Scientist: The binder covers a surface of strands, helices and loops on a glutaredoxin family protein from Acidobacteriota.

The target sequence is: MKRGTRAPGAGADNLKLTTKPHVIFYTKPGCHLCEDARREIERAGCPGQFTFEEVNILSDPELQRRYGVDIPVVLINGTHAFKHQLTSKDFRRAIRRFS

The starting binder, a nanobody, is: QVQLVESGGGLVQAGGSLRLSCAASGRTRGLIFMGWYRQAPGKQRELVAAIARGGNTAYGDFVKGRFTISRGNAKNTVYLQMNSLSVEDTAVYYCAAAYVAKEGASFDSEEGYDYWGQGTQVTVSS

In silico complex, binder last:
């Protein structure tokens, strides 16, 4: 877990490489770390290289329970890629691994 | 809470085709991937196919292009089209779904799935 916590790729290496990686970004209103992470994703300079979905965890009690202390949480192709924070460099590297 | 119900299993001749369906009900909007596993008598349960919320798919090595996973228009149903079936495909096929990602697990491991169906038998006769 620890060494692979922010590393993409566990299981995701088995995904078909013919489609763009899909990013799910878990947030909530008022989350400063989430806003920082959003800016890092926007600054990563990966136009057209992934699809993106933002999910407000307040919309779902199960998501609040599972992710509430970890947000922002970022999944790539369903695999846990980041929690708490990320940098544009690390995000770009993760996207390239799934491309 | 999510419930998964499989259908479409049965008896088929070698070389034939079947289409399995899995309908998810309950709190399905949060599901991040769904998939199919199978277990033959005396063997470990193994991945057949999985599809992530964004549409990306994966297949077990034994599939070799014969099976296709897809998602229905409502996105709470997945299908497994199985072509060119052989006796070695005889197994109980289970639908599975994940609601949250678990660190260290993914859609190609059993531990990555939160919900499982009861299974449907596929029997391929020679």
């Amino acid at each position: 877990m620890k060494r692979g916590t922010r590393a993409p790729g566990a299981g995701a290496d088995n995904l078909k490489l013919t489609t763009k990686p899909h990013v799910i970004f878990y947030t909530k209103p008022g989350c400063h770390l989430c806003e920082d992470a959003r800016r890092e994703i926007e600054r990563a300079g990966c136009p057209g290289q992934f699809t993106f979905e933002e999910v407000n965890i307040l919309s779902d009690p199960e998501l609040q329970r599972r992710y509430g202390v970890d947000i922002p949480v970022v999944l790539i192709n369903g695999t846990h890629a980041f929690k708490h924070q990320l940098t544009s460099k690390d995000f770009r590297r993760a996207i390239r691994r799934f491309s | 809470q999510v419930q998964l119900v499989e259908s479409g299993g049965g008896l088929v001749q070698a070389g034939g085709s079947l289409r399995l369906s899995c309908a998810a009900s309950g709190r399905t909007r949060g599901l991040i991937f769904m998939g199919w596993y199978r277990q033959a008598p005396g063997k470990q349960r193994e991945l057949v196919a999985a599809i992530a919320r964004g549409g990306n798919t994966a297949y077990g090595d034994f599939v070799k292009g014969r099976f296709t996973i897809s998602r229905g228009n409502a996105k709470n149903t997945v299908y497994l089209q199985m072509n060119s079936l052989s006796v070695e495909d005889t197994a109980v096929y289970y639908c599975a779904a994940a609601y949250v990602a678990k660190e260290g697990a993914s859609f190609d491991s059993e531990e990555g799935y939160d919900y499982w169906g009861q299974g449907t038998q596929v029997t391929v006769s020679s």

Colleague: Every structure and binding effect here comes from computation, not measurement. Numbering runs sequentially along each chain, without an antibody scheme.

Scientist: Binder N56, in CDR2, rests against target L15 and T19 and hydrogen bonds to N77 and the K20 backbone. Does N56->R weaken or strengthen binding?

Colleague: Neither; predicted binding is steady, so the starting design stays. The pose shifts, and arginine only grazes target N77 and F98. The contacts don't explain why losing those hydrogen bonds costs so little.

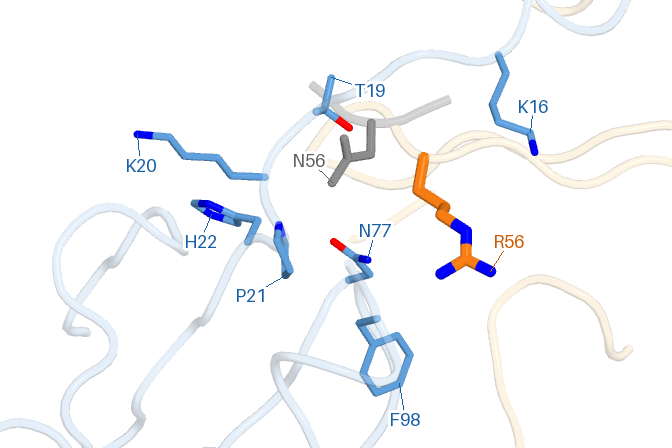
N56->R, with the old side chain gray, the new one orange, and target residues including T19, K20 and N77 blue. Here and below, any dashes link polar atoms that lie close in one sampled model; the description keeps to bonds found in a majority of the models.

Scientist: Binder G30, in CDR1, has no consistent target contact. Does the G30->H candidate bind more tightly than the starting design?

Colleague: Yes, it is predicted to, and H30 is carried forward. In a shifted pose, histidine lies against target V55, D60 and L63, while binder R53 gains packing against target E53. The ring probably covers surface that glycine leaves bare.

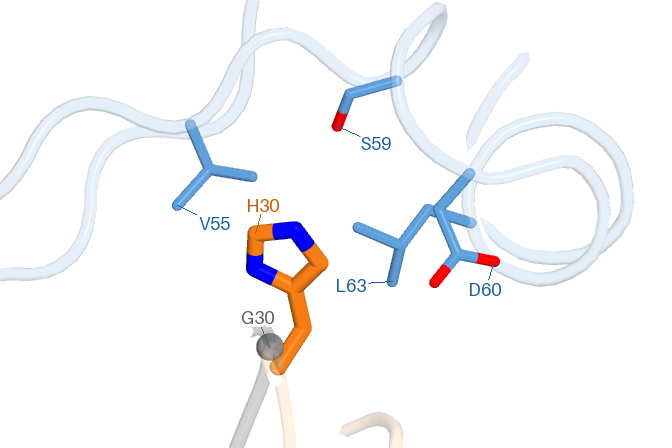
G30->H beside target V55, D60 and L63.

Scientist: Binder D114, in CDR3, forms a salt bridge with target R66. Quick sanity check on D114->W: gain, loss, or wash?

Colleague: A large predicted loss, so D114 stays. The candidate cannot be placed reliably on the target. Replacing a charge partner with a bulky ring may disturb the loop, but there are no trustworthy contacts to confirm that.

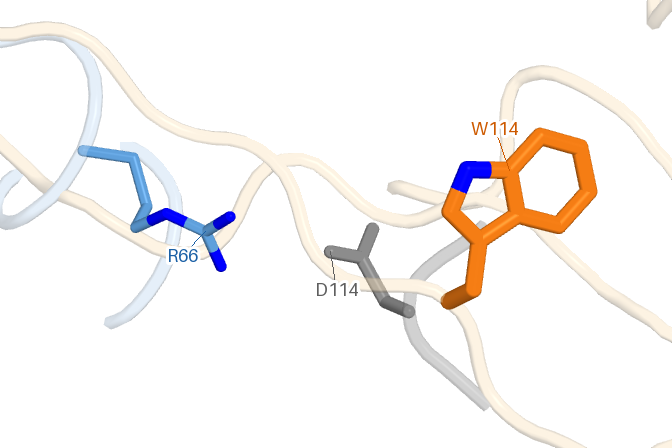
D114->W near target R66, with the candidate laid onto the earlier design's pose.

Scientist: Binder R53, in CDR2, leans on target E53 and forms a salt bridge with it. Does R53->Q improve complementarity at the interface?

Colleague: No, predicted binding worsens, and arginine stays. Glutamine meets target H22 and hydrogen bonds to E53, probably a poor substitute for paired charges. Target R66 also loses its bridge to binder D114 and gains a hydrogen bond to the backbone of binder A101.

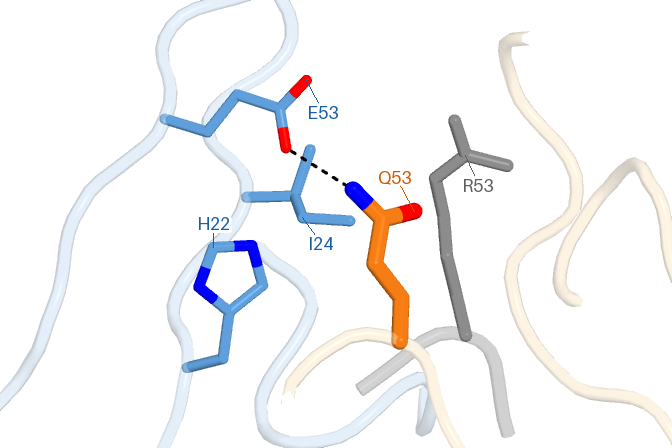
R53->Q beside target H22, I24 and E53.

Scientist: Binder A101, in CDR3, nestles against target L75 and H80, and its backbone hydrogen bonds to target Y67. Gain, loss or no change from A101->L?

Colleague: A large computed loss, so alanine stays. Leucine only brushes target R66, Y67, G78 and H80, and the hydrogen bond disappears. Binder I32 and Y99 also lose their packing against target L75 and L63, respectively. The space seems too tight for leucine.

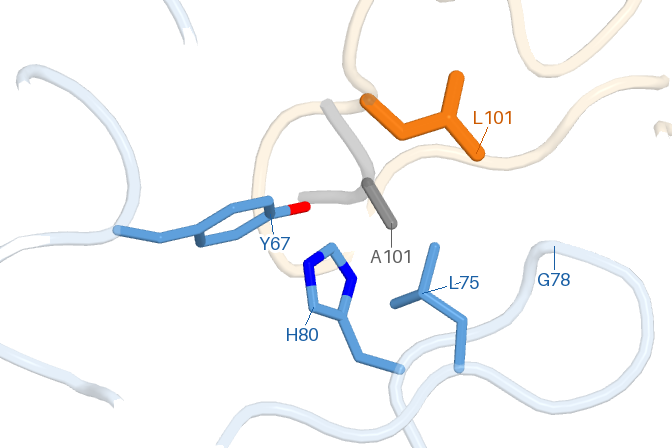
A101->L among target Y67, L75, G78 and H80.

Scientist: Binder F107, in CDR3, has no lasting target contact in the best design so far. Does F107->V weaken or strengthen binding?

Colleague: Neither, by prediction, and the edit is not kept. The pose shifts, but valine finds no stable partner either, so there is probably little to lose or gain.

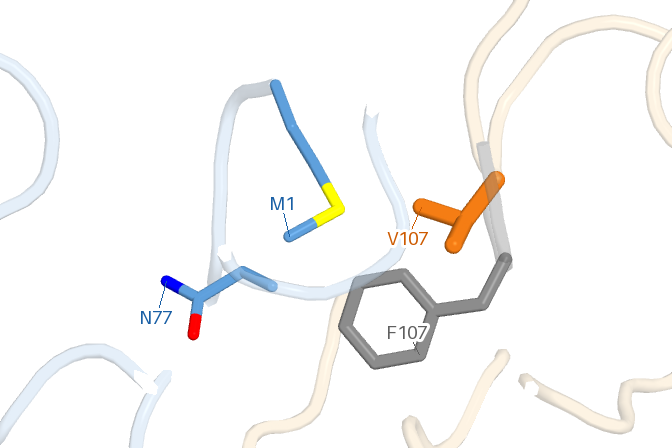
F107->V with target M1 and N77.

Scientist: Binder G54, in CDR2, lightly touches target H22. Does the G54->L candidate bind more tightly than the best design so far?

Colleague: No; predicted binding is far weaker, and glycine stays. Leucine presses against target H22 and the pose shifts. Some new contacts form, but binder I32 loses its packing with target L75, as does binder A101 with target H80. The added bulk may push the binder out of its seat.

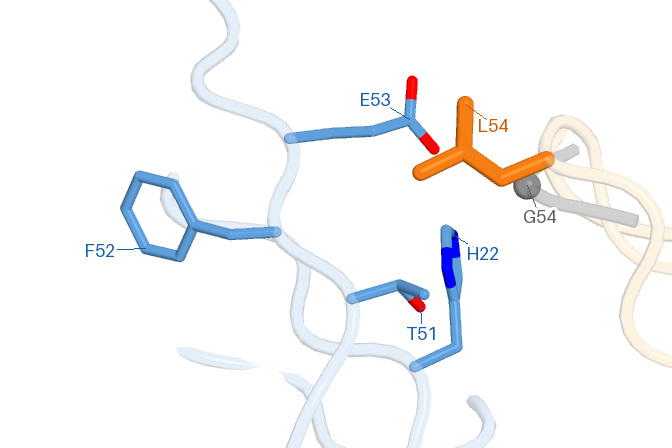
G54->L near target H22, T51 and E53, with the old binder laid onto the new pose.

Scientist: Back to binder F107, still without a regular partner. Quick check on F107->W: gain, loss, or wash?

Colleague: A predicted gain, and W107 is carried forward. In a shifted pose, tryptophan skims target R6, L15 and T79. Its greater reach may help, though such light contacts explain little. Binder D114 loses its bridge to target R66, suggesting that this bridge is dispensable and that D114->W suffers for some further reason.

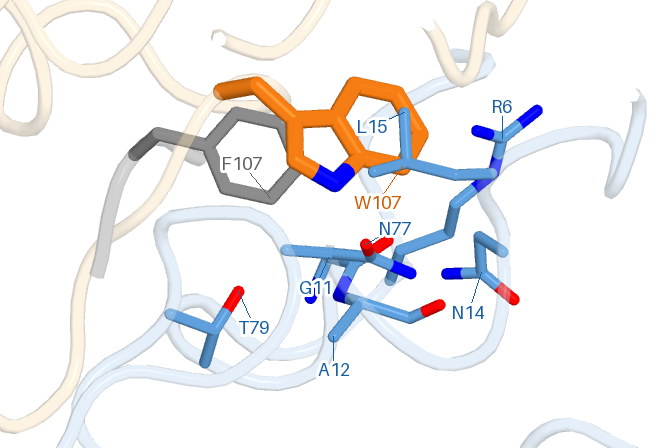
F107->W with target residues including R6, L15 and T79.

Scientist: Given those light contacts with target R6, L15 and T79, does the binder edit W107->I improve complementarity?

Colleague: No, modelled binding worsens, so tryptophan stays. Isoleucine holds no consistent contact, the pose shifts, and binder S106 loses its hydrogen bond to target T79. Like valine, it is probably too short to reach this surface.

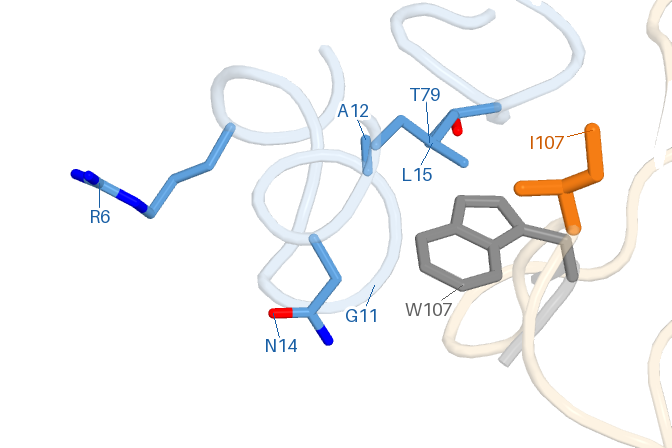
W107->I with target residues including R6, L15 and T79.

Scientist: Binder G54 now just brushes target T19 and H22. Gain, loss or no change from G54->D?

Colleague: A predicted loss, and the edit is dropped. Aspartate settles against target H22, but the pose moves, breaking hydrogen bonds from binder N56 to target N77 and binder S106 to target T79. A charged side chain seems hard to accommodate here too.

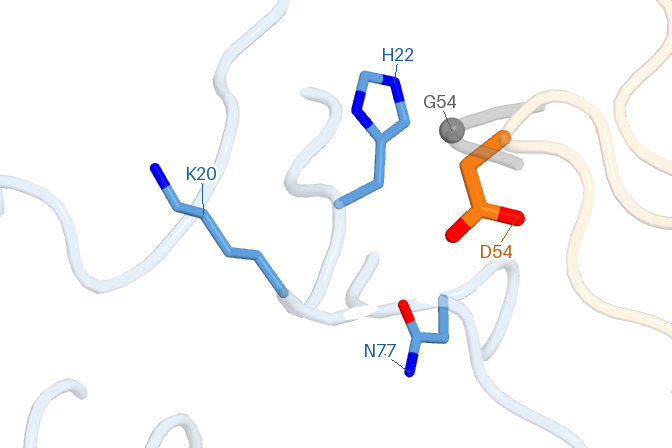
G54->D near target K20, H22 and N77.

Scientist: Binder H30 lies against target V55, D60 and L63. Does H30->A weaken or strengthen binding?

Colleague: It greatly weakens predicted binding, so histidine stays. The pose shifts, and alanine makes only glancing contact with target D60 and L63. Together with the glycine comparison, this suggests the patch needs a side chain large enough to cover it.

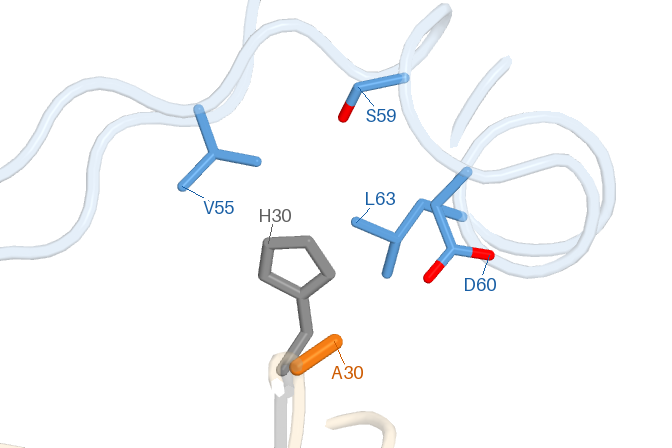
H30->A beside target V55, D60 and L63.

Scientist: Binder A52, in CDR2, only just reaches target N77. Does the A52->D candidate bind more tightly than the best design so far?

Colleague: No; computed binding is weaker, and the edit is set aside. Aspartate grazes target H22, N77 and G78, while binder I32 loses its packing with target G78. The likely cost is partly burying a charge without a salt bridge.

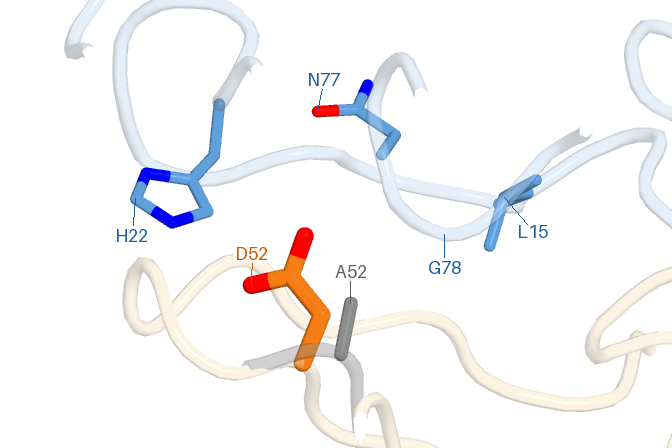
A52->D near target H22, N77 and G78.

Scientist: Binder V100, in CDR3, sits against target R66 and Y67. Quick sanity check on V100->E: gain, loss, or wash?

Colleague: A large predicted loss, so valine stays. No dependable bound arrangement emerges, leaving the reason uncertain. Glutamate could in principle pair with target R66, but this spot probably needs nonpolar contact with the arginine's stem and the tyrosine ring.

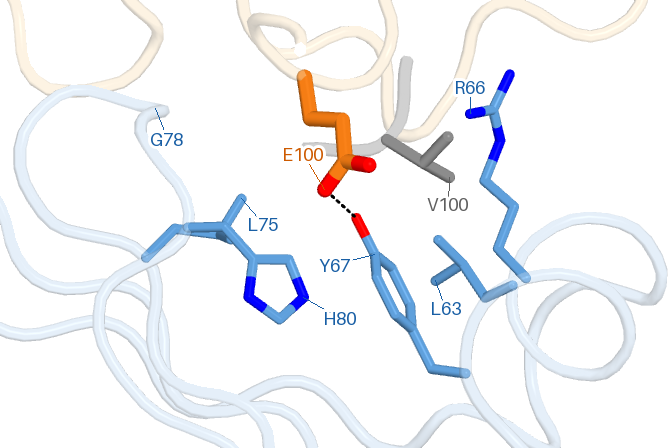
V100->E with target residues including L63, R66 and Y67.

Scientist: Binder A52 still has only its faint contact with target N77. Does A52->L improve complementarity?

Colleague: Yes, predicted binding improves, and L52 is carried forward. Leucine fits against target N77, and binder S106 gains a hydrogen bond to the target G78 backbone. Binder I32 loses its packing with that glycine, just as with aspartate, so the difference probably lies in filling the gap without adding charge.

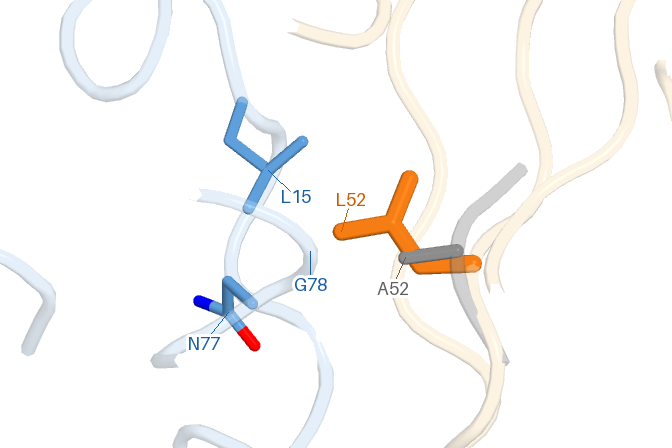
A52->L near target L15, N77 and G78.

Scientist: Binder R53 now lies along target I24 and E53, keeping its salt bridge. Gain, loss or no change from R53->L?

Colleague: A modelled loss, and arginine remains. Leucine contacts target H22 and I24 but gives up E53. With both a polar and a hydrophobic replacement falling short, the positive charge appears to matter.

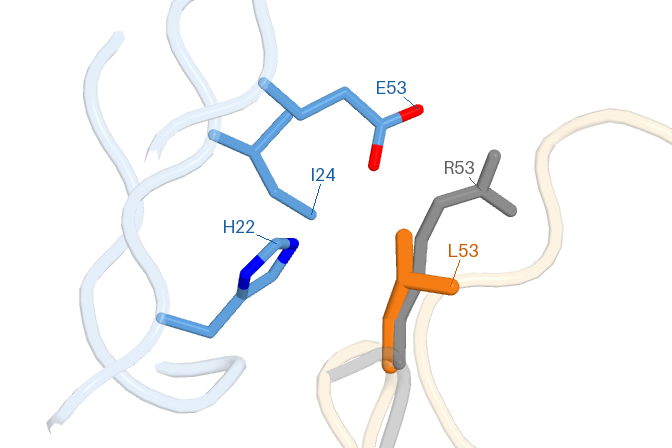
R53->L beside target H22, I24 and E53.

Scientist: Binder G54 still skims target T19 and H22. Does G54->R weaken or strengthen binding?

Colleague: It weakens predicted binding, so glycine remains. Arginine rests on target H22, while binder N56 loses its hydrogen bond to the target T19 backbone. Hydrophobic, negative and positive replacements all do worse, which points to limited room or a backbone shape that favors glycine.

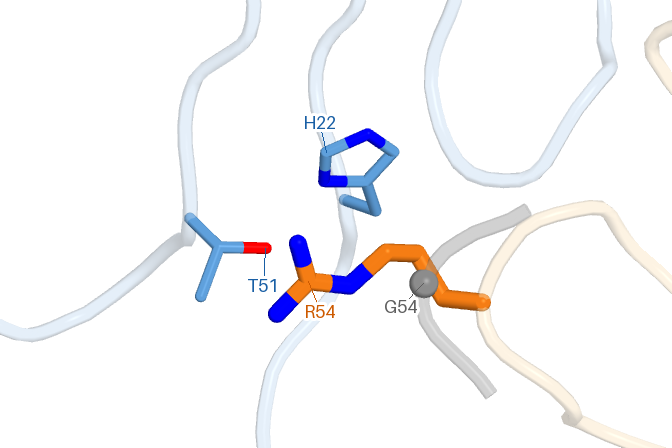
G54->R near target H22 and T51.

Scientist: Binder V100 remains against target R66 and Y67. Does the V100->M candidate bind more tightly than the best design so far?

Colleague: No; binding is expected to be weaker, and valine is retained. Methionine keeps both contacts and adds target L63, while the backbones of binder G54 and G55 gain hydrogen bonds to target T19 and T18. These contacts don't explain the loss. Perhaps compact, branched valine holds the loop better than a long, flexible chain.

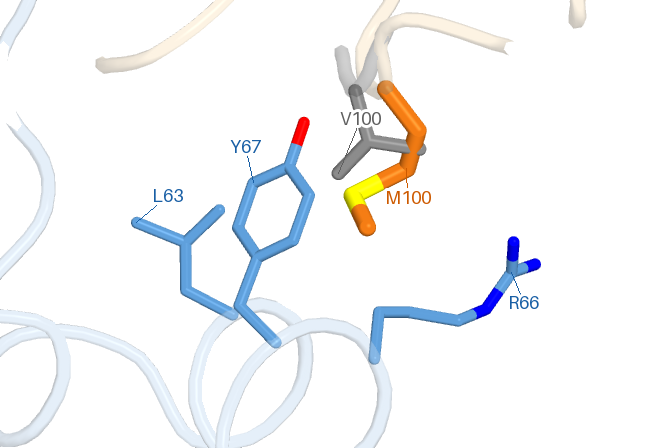
V100->M beside target L63, R66 and Y67.

Scientist: Binder G104, in CDR3, grazes target A7. Quick check on G104->H: gain, loss, or wash?

Colleague: A predicted wash, so glycine stays. Histidine brushes target R6 instead, apparently trading one marginal contact for another.

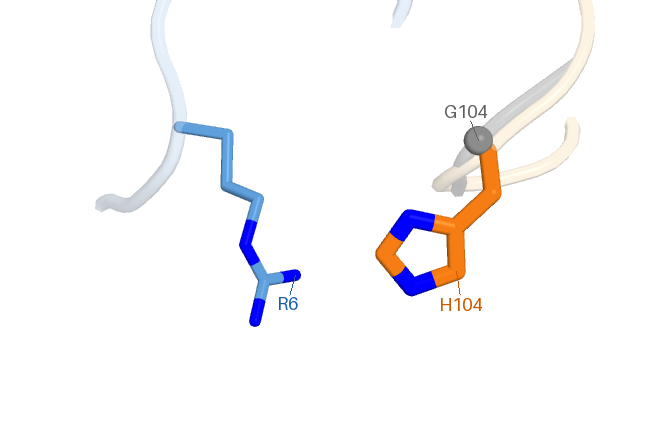
G104->H near target R6.

Scientist: Which design comes out best overall?

Colleague: The one carrying G30->H/A52->L/F107->W. It is predicted to bind far better than the starting design, with a confidently modelled interface.

Its sequence is: QVQLVESGGGLVQAGGSLRLSCAASGRTRHLIFMGWYRQAPGKQRELVAAILRGGNTAYGDFVKGRFTISRGNAKNTVYLQMNSLSVEDTAVYYCAAAYVAKEGASWDSEEGYDYWGQGTQVTVSS

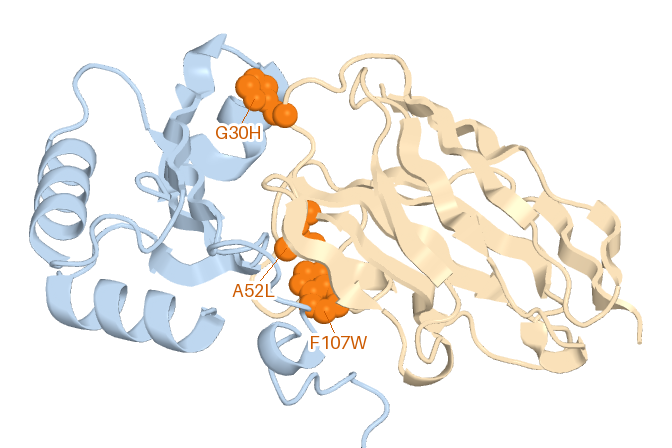
The whole final complex, with the target pale blue, the binder pale orange, and the side chains from G30->H/A52->L/F107->W as orange spheres.

Scientist: So what does this target want from a binder?

Colleague: The predictions favor added bulk in particular places: histidine at binder position 30 against target D60 and L63, leucine at binder position 52 against target N77, and tryptophan at binder position 107, which ends up against target L15. They also favor positive binder R53 opposite target E53, compact binder V100 against target R66 and Y67, and small binder A101 against target L75 and H80.

Other modelled contacts go untested by any edit. Binder R27 and E103 form salt bridges with target D60 and K83, binder I32 and F33 cover target L75 and G78, and binder Y99, S106 and D108 hydrogen bond to target D60, T79 and G11, respectively. Binder N56 supplies hydrogen bonds too, though arginine does about as well there in the starting design.

On the binder, the predictions argue against replacing G54, enlarging A101, shrinking H30 or W107, neutralizing R53, putting negative charge at 52 or 100, or placing tryptophan at 114. Extra contact alone is not enough, as V100->M shows. The favored side chains seem to fill open space while leaving the snug parts of the interface undisturbed.